A binder for this site on QueD, a queuosine biosynthesis protein from Cyanobacteriota, faced a mixed chemical problem. The surface consisted largely of strands, with nonpolar side chains lying close to polar and charged ones, so the greasy parts had to be covered without leaving a buried charge unpaired.

The target sequence was: MTQPAPYRQVKPANTQFAKAAPVRIFEYEISAGFTRMHYNPPLWLDIHPHDFRVTLHLESPCYATDLYGVDMVEAENLLKLAIADLPPVVNDSPDCPDGTTEQLCEYFAKIQFPDPEIRIKTVKVYECPERATILRLF

The starting design, a 68-residue minibinder, was: SDDDEDEELEIDLEEVSRVIGDNPRAKQAFDAFIAESDQITRSRFELLLAMAPEGQREQLREIAERNQ

Co-folded model of the target and the binder:
Amino acid sequence: MTQPAPYRQVKPANTQFAKAAPVRIFEYEISAGFTRMHYNPPLWLDIHPHDFRVTLHLESPCYATDLYGVDMVEAENLLKLAIADLPPVVNDSPDCPDGTTEQLCEYFAKIQFPDPEIRIKTVKVYECPERATILRLF
Amino acid sequence: SDDDEDEELEIDLEEVSRVIGDNPRAKQAFDAFIAESDQITRSRFELLLAMAPEGQREQLREIAERNQ
Repeated sequence: MTQPAPYRQVKPANTQFAKAAPVRIFEYEISAGFTRMHYNPPLWLDIHPHDFRVTLHLESPCYATDLYGVDMVEAENLLKLAIADLPPVVNDSPDCPDGTTEQLCEYFAKIQFPDPEIRIKTVKVYECPERATILRLF
Repeated sequence: SDDDEDEELEIDLEEVSRVIGDNPRAKQAFDAFIAESDQITRSRFELLLAMAPEGQREQLREIAERNQ
């Protein structure tokens, strides 16, 4: 009797009792663009738009029984949900009162993944293609 | 990427201004967009829609679609 290949059945985060084989640590990048307005009090009080881009640099183990360490589609969806929660003017968020890319980095750093072994290593926020702020968490 | 291209819309700017009226955020955004360029792009128009109350959104969409 032929069973389906076990690697196509990556178990959810509750498979810790199945960890047996060597672990490799992989890094993953998930990126998304978003357009919002901001201002930078007290110097710059007029709202203006930017075409931002955010990149999450993730780290996760991948055990021998796993198909992959990170479901990158799920990770991308979580990033897009965090983007969708931003108001049209980012300063209206209690997380970004000064509208800075540093504050946006801290905002995205709070994303919670279902699997606690997935860690955000860096958050990179571009305010334009040439300028980005990087928050290194570890 | 060209999937992220920000196309300029052929829209009646006077009509957009009239629909948003004195809405504070929408007017601030509109003024910022026309200061940036004499035309409004799709990404900027979507921000106007997000700032506008629901009653204005359908009117704004109609203005944009009229010239498509």

Every structure and binding outcome here came from computation, and none from measurement.

On the starting binder's second helix, R25 lay against target V89 and formed a salt bridge with target D92. Binder Q28 rested on target I47, A29 on target M37, and F33 on target M37 and P49. On the third helix, S43 met target T35, R44 paired with target D51, and L47 and M51 both reached target M37 and P88. In the binder's N-terminal loop, D4 paired with target R53, while D6 sat near the similarly charged target D51. Each mutant was compared with the parent sequence, meaning the best design up to that point, and all replacements were in the binder.

Binding was first examined for D4N/R44Q, and the prediction was a loss relative to the parent sequence. Both replacements exchanged a charge for a neutral amide, giving up the salt bridges to target R53 and D51, and the mutant could not be placed reliably on the target. Lost charge pairing was a plausible cause, though neither replacement was tested alone.

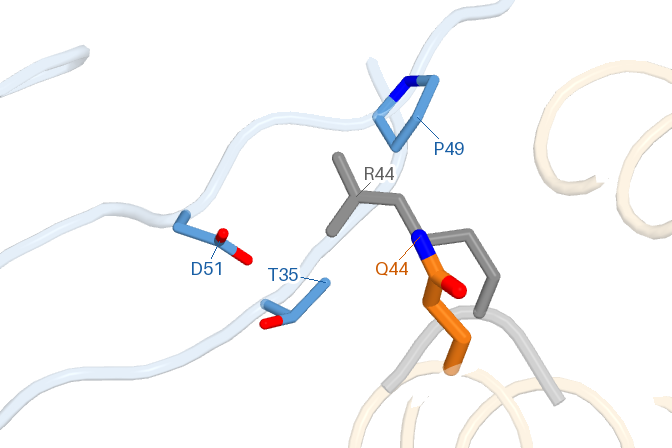
R44Q is shown near target T35, P49 and D51, with the old side chain in gray, the new one in orange and target residues in blue. These views use one predicted model apiece and draw its polar contacts as dashes; the text counts only contacts that most of the models share.

E36R rendered the binder less potent in predicted binding. The glutamate, on the second helix, had only grazed target P49, yet reversing its charge left no dependable model of the complex. So marginal a contact did not explain the loss.

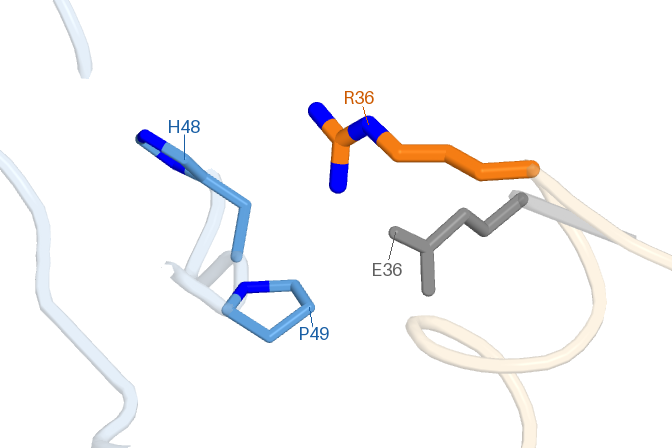
E36R is shown with target H48 and P49.

With R44D, modelled recognition of the target deteriorated sharply. A long, positive partner for target D51 became a short, negative side chain, and no convincing binding arrangement emerged. Attraction had probably turned into repulsion.

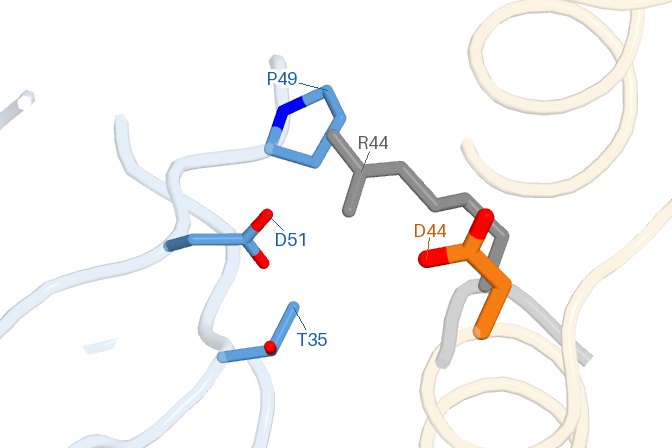
R44D is shown with target T35, P49 and D51.

When L47V/P53D was applied, predicted binding strengthened, and this mutant became the parent sequence. Binder L47 had spread across target T35, R36, M37 and P88, whereas the smaller valine kept to T35 and M37. Binder position 53, in a loop, had no lasting contact before or after. Binder D4 also lost its salt bridge to target R53, and binder M51 its contact with target M37. The contacts therefore did not account for the gain, and neither replacement could be credited separately.

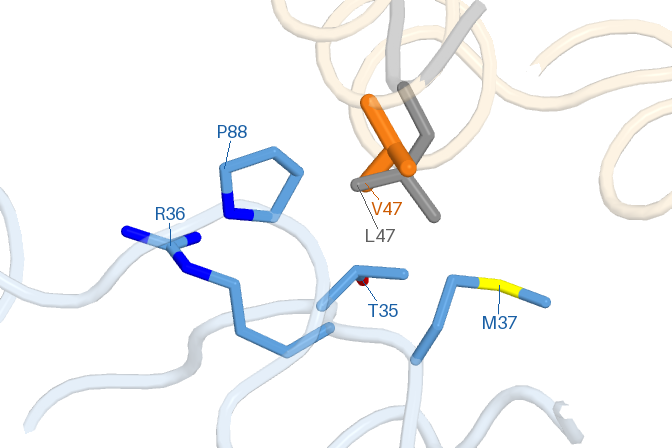
L47V is shown with target T35, R36, M37 and P88.

For F33M/R44T, the computed result was a loss of binding against the new parent sequence. The binder sat differently on the target. Where F33 had covered target M37 and P49, methionine only brushed M37. Threonine at binder position 44 lay against target M37 and P49 but lacked the salt bridge to D51. The missing ring, the missing charge or both could have been responsible.

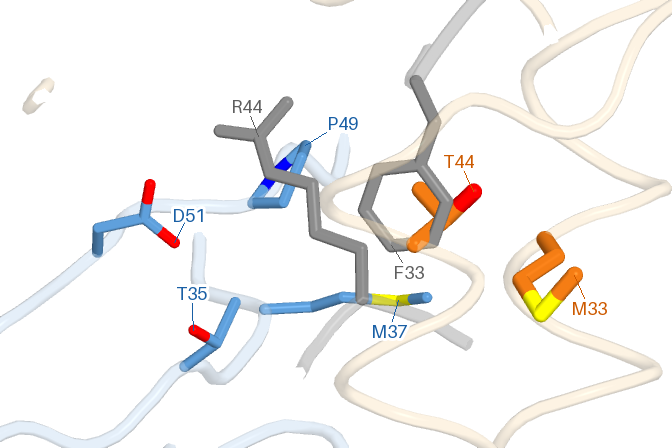
R44T and F33M are shown with target T35, M37, P49 and D51.

R44Y made the binder far less potent in the prediction. Tyrosine preserved the arginine's contact with target P49 and added one with T35, but the salt bridge to target D51 was gone. Together with the earlier replacements here, this suggested that packing could not stand in for the positive charge.

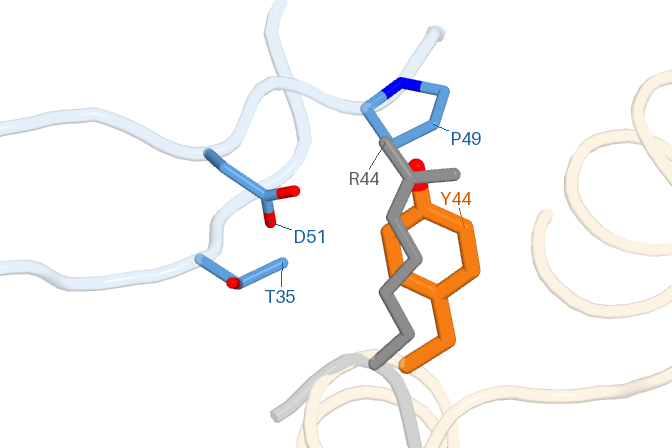
R44Y is shown with target T35, P49 and D51.

Once Q28M was made, predicted recognition deteriorated. Methionine rested on target I47 as glutamine had, while elsewhere binder V47 lost touch with target M37. A greasier side chain might have seemed suited to an isoleucine neighbour, but it may have disturbed the fit farther along the interface.

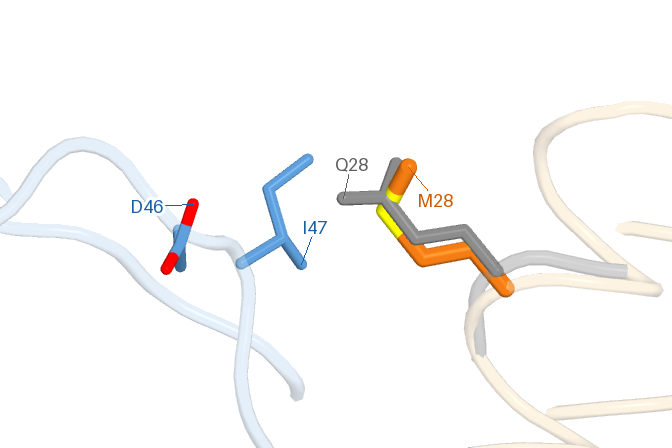
Q28M is shown with target D46 and I47.

When Q28N/S43V was applied, modelled binding weakened greatly, and the binder had no trustworthy placement. Asparagine shortened the side chain that had reached target I47, and valine replaced a small hydroxyl-bearing residue that had just skimmed target T35. Lost reach or added crowding might have mattered, but the two could not be separated.

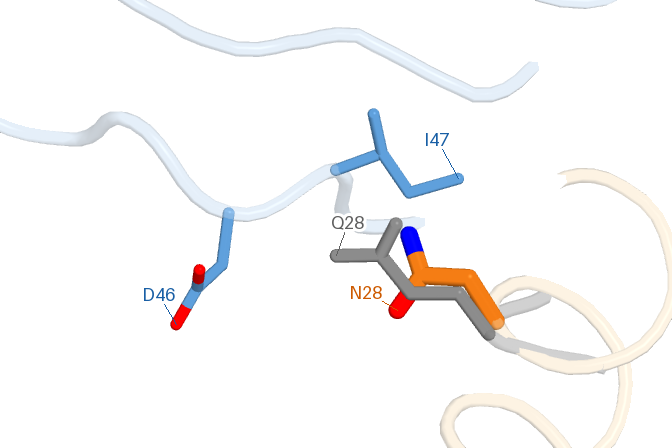
Q28N is shown with target D46 and I47, with the mutant laid onto the parent's pose.

Binding was examined for V47A, and the prediction was a large loss. Valine had nestled against target T35 and M37, and with alanine the complex could not be modelled with confidence. Since leucine and valine had both supported an interface, a lone methyl group was probably too small to fill this space.

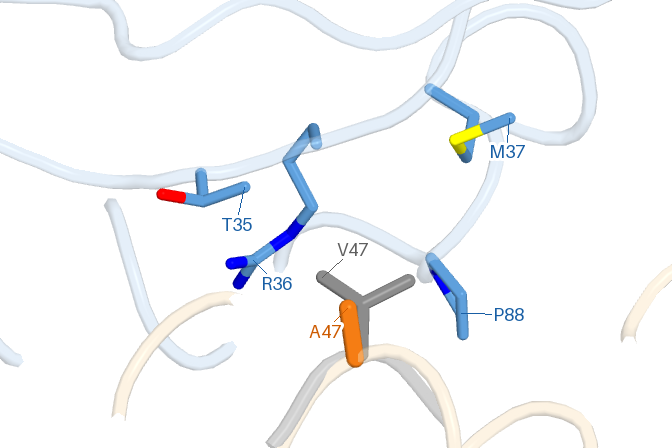
V47A is shown with target T35, R36, M37 and P88.

R25M left the binder with much lower predicted potency and no well-defined position on the target. Arginine had offered both packing against target V89 and a charged tip for target D92. Methionine retained a long side chain but had no polar end, which may have suited this spot poorly.

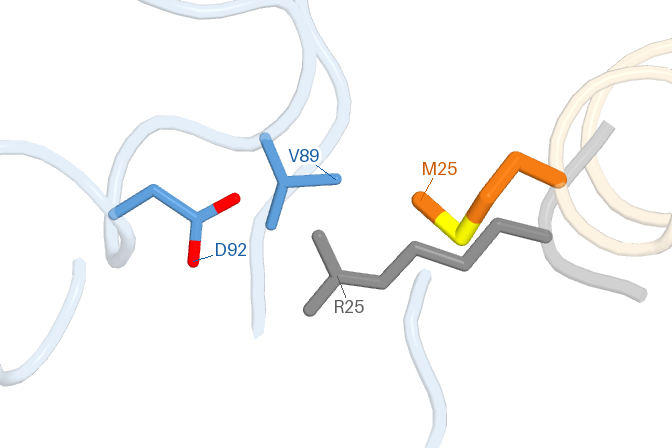
R25M is shown with target V89 and D92.

With D6F, computed recognition improved, and the replacement joined the parent sequence. Aspartate in the binder's loop had held a negative charge near target D51, whereas phenylalanine lay across target G33, F34 and D51. Glycine has no side chain, so it can leave room on a strand for a flat ring. Binder S43 also gained a hydrogen bond to target T35, and binder R44 settled against that same threonine. Relief of repulsion and new packing probably both contributed.

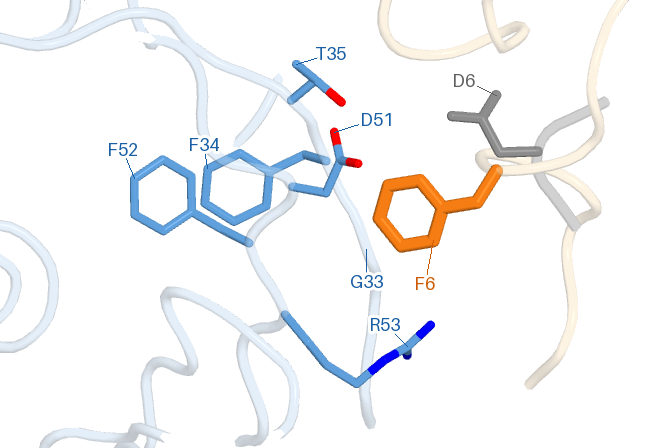
D6F is shown with target G33, F34, T35, D51, F52 and R53.

When F6Y/R25E was applied, predicted binding persisted about unchanged, and the parent sequence was kept. Tyrosine stayed on target G33 and D51 and formed hydrogen bonds to the backbone of target F34 and F52. Glutamate gave up the arginine's contacts with target V89 and D92 and put a like charge near the latter. A gain in the loop may have offset a loss on the helix. Alternatively, that salt bridge may have mattered less than R25M had suggested.

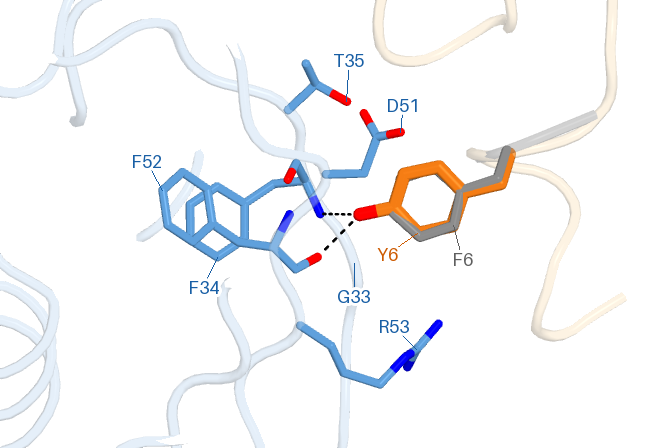
F6Y is shown with target G33, F34, T35, D51, F52 and R53.

For E5P, the predicted result was a gain in binding, and the proline was carried forward. Both the old and new residues lay against target G33, so no new partner explained it. Proline restricts backbone motion, and it may have steadied the loop that presented binder F6.

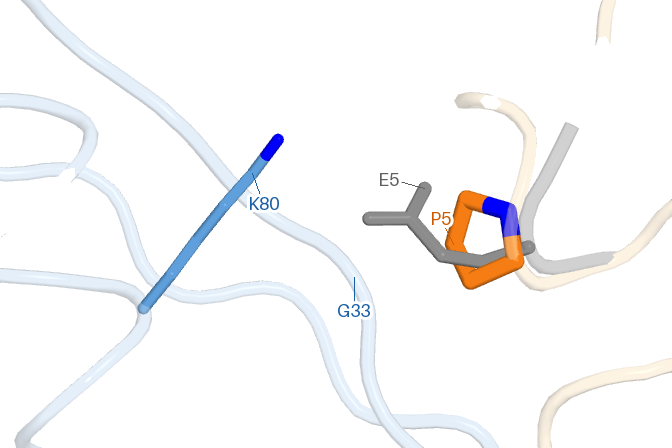
E5P is shown with target G33 and K80.

F6Q rendered the binder far less potent in the model. Glutamine found no stable contact where the ring had covered target G33, F34 and D51, and binder P5 came away from G33 too. Binder R44 shifted from target T35 to P49, and binder V47 regained target M37, without making up the loss. Because glutamine is also uncharged, the benefit of phenylalanine apparently went beyond removing the original aspartate's charge.

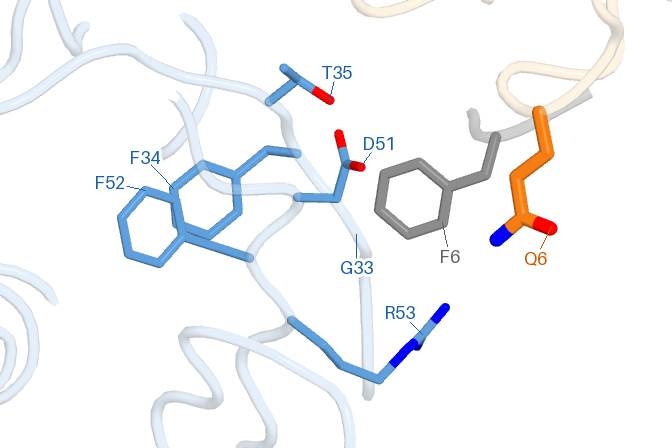
F6Q is shown with target G33, F34, T35, D51, F52 and R53.

Once F33M/E46D was made, predicted recognition deteriorated severely, leaving no reliable binding geometry. Binder F33 had spanned target T35, M37 and P49, while E46, on the third helix, had no persistent target contact. Losing the ring was the likelier cause, although F33M was never tested by itself.

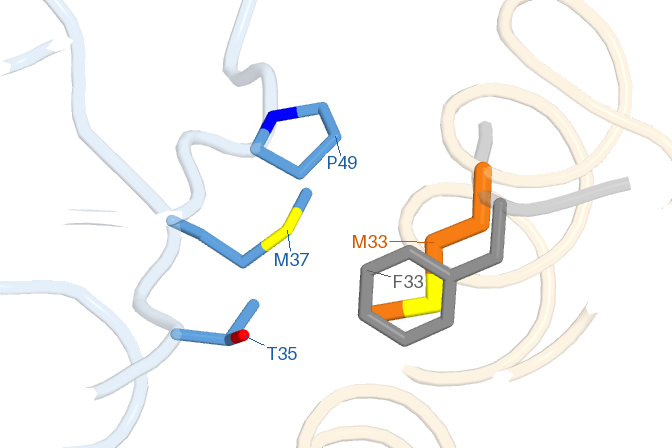
F33M is shown with target T35, M37 and P49.

When E14D was applied, expected binding stayed about the same, and the replacement was not kept. This position on the binder's first helix did not engage the target with either acid, so shortening it presumably left the interface undisturbed.

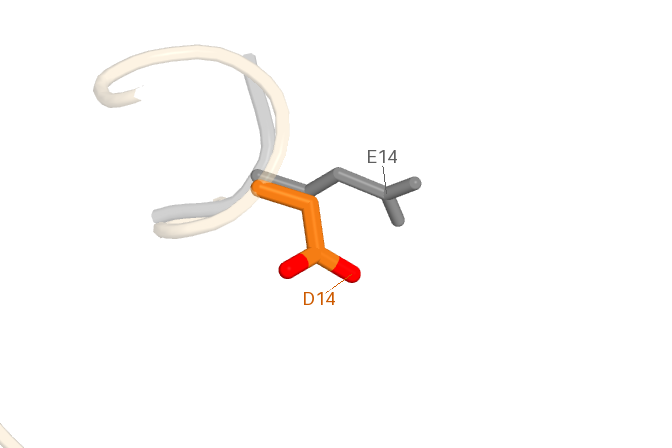
E14D is shown with no target residue near enough to draw.

Binding was examined for Q59R, and the prediction was rough parity with the parent sequence, which was retained. Neither glutamine nor arginine on the binder's fourth helix held a target contact, so the added charge apparently had no partner there.

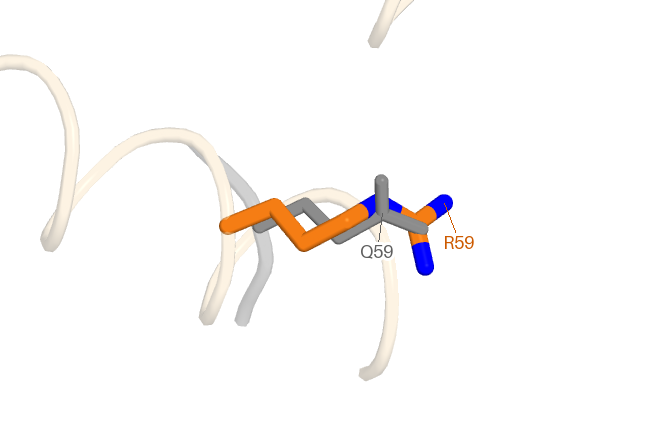
Q59R is shown with no target residue close enough to include.

The best design overall carried E5P/D6F/L47V/P53D and was predicted to bind far better than the start, with a confidently modelled interface.

Its sequence was: SDDDPFEELEIDLEEVSRVIGDNPRAKQAFDAFIAESDQITRSRFEVLLAMADEGQREQLREIAERNQ

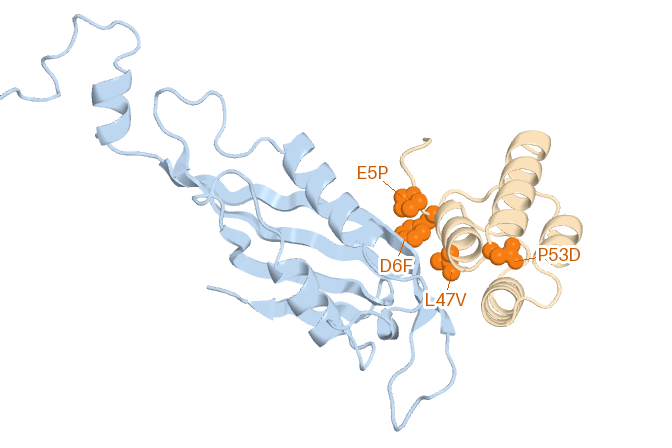
The whole final complex is shown with the target in pale blue, the binder in pale orange and the side chains that differ from the start as orange spheres.

For this target, the predictions favored a nonpolar core flanked by matched polar groups. The core had an aromatic ring at binder position 33 over target T35, M37 and P49, and a branched nonpolar residue, valine, at binder position 47 against T35. Around them, binder A29 met target M37, A32 met target P49, and A50 and M51 met target P88. Arginine at binder position 44, paired with target D51, outperformed every alternative tried. Binder S43 supplied a hydrogen bond to target T35, and R25 a salt bridge to target D92, though the need for that charge was less certain. In the binder's loop, the predictions favored proline at position 5 and an aromatic ring at position 6 over target G33.

They disfavored an acidic or neutral residue at binder position 44, aspartate or glutamine at 6, alanine at 47, and methionine at 25 or 28. Mutants lacking the ring at 33 also fared poorly, while the replacements tried away from the interface, at 14 and 59, made little predicted difference.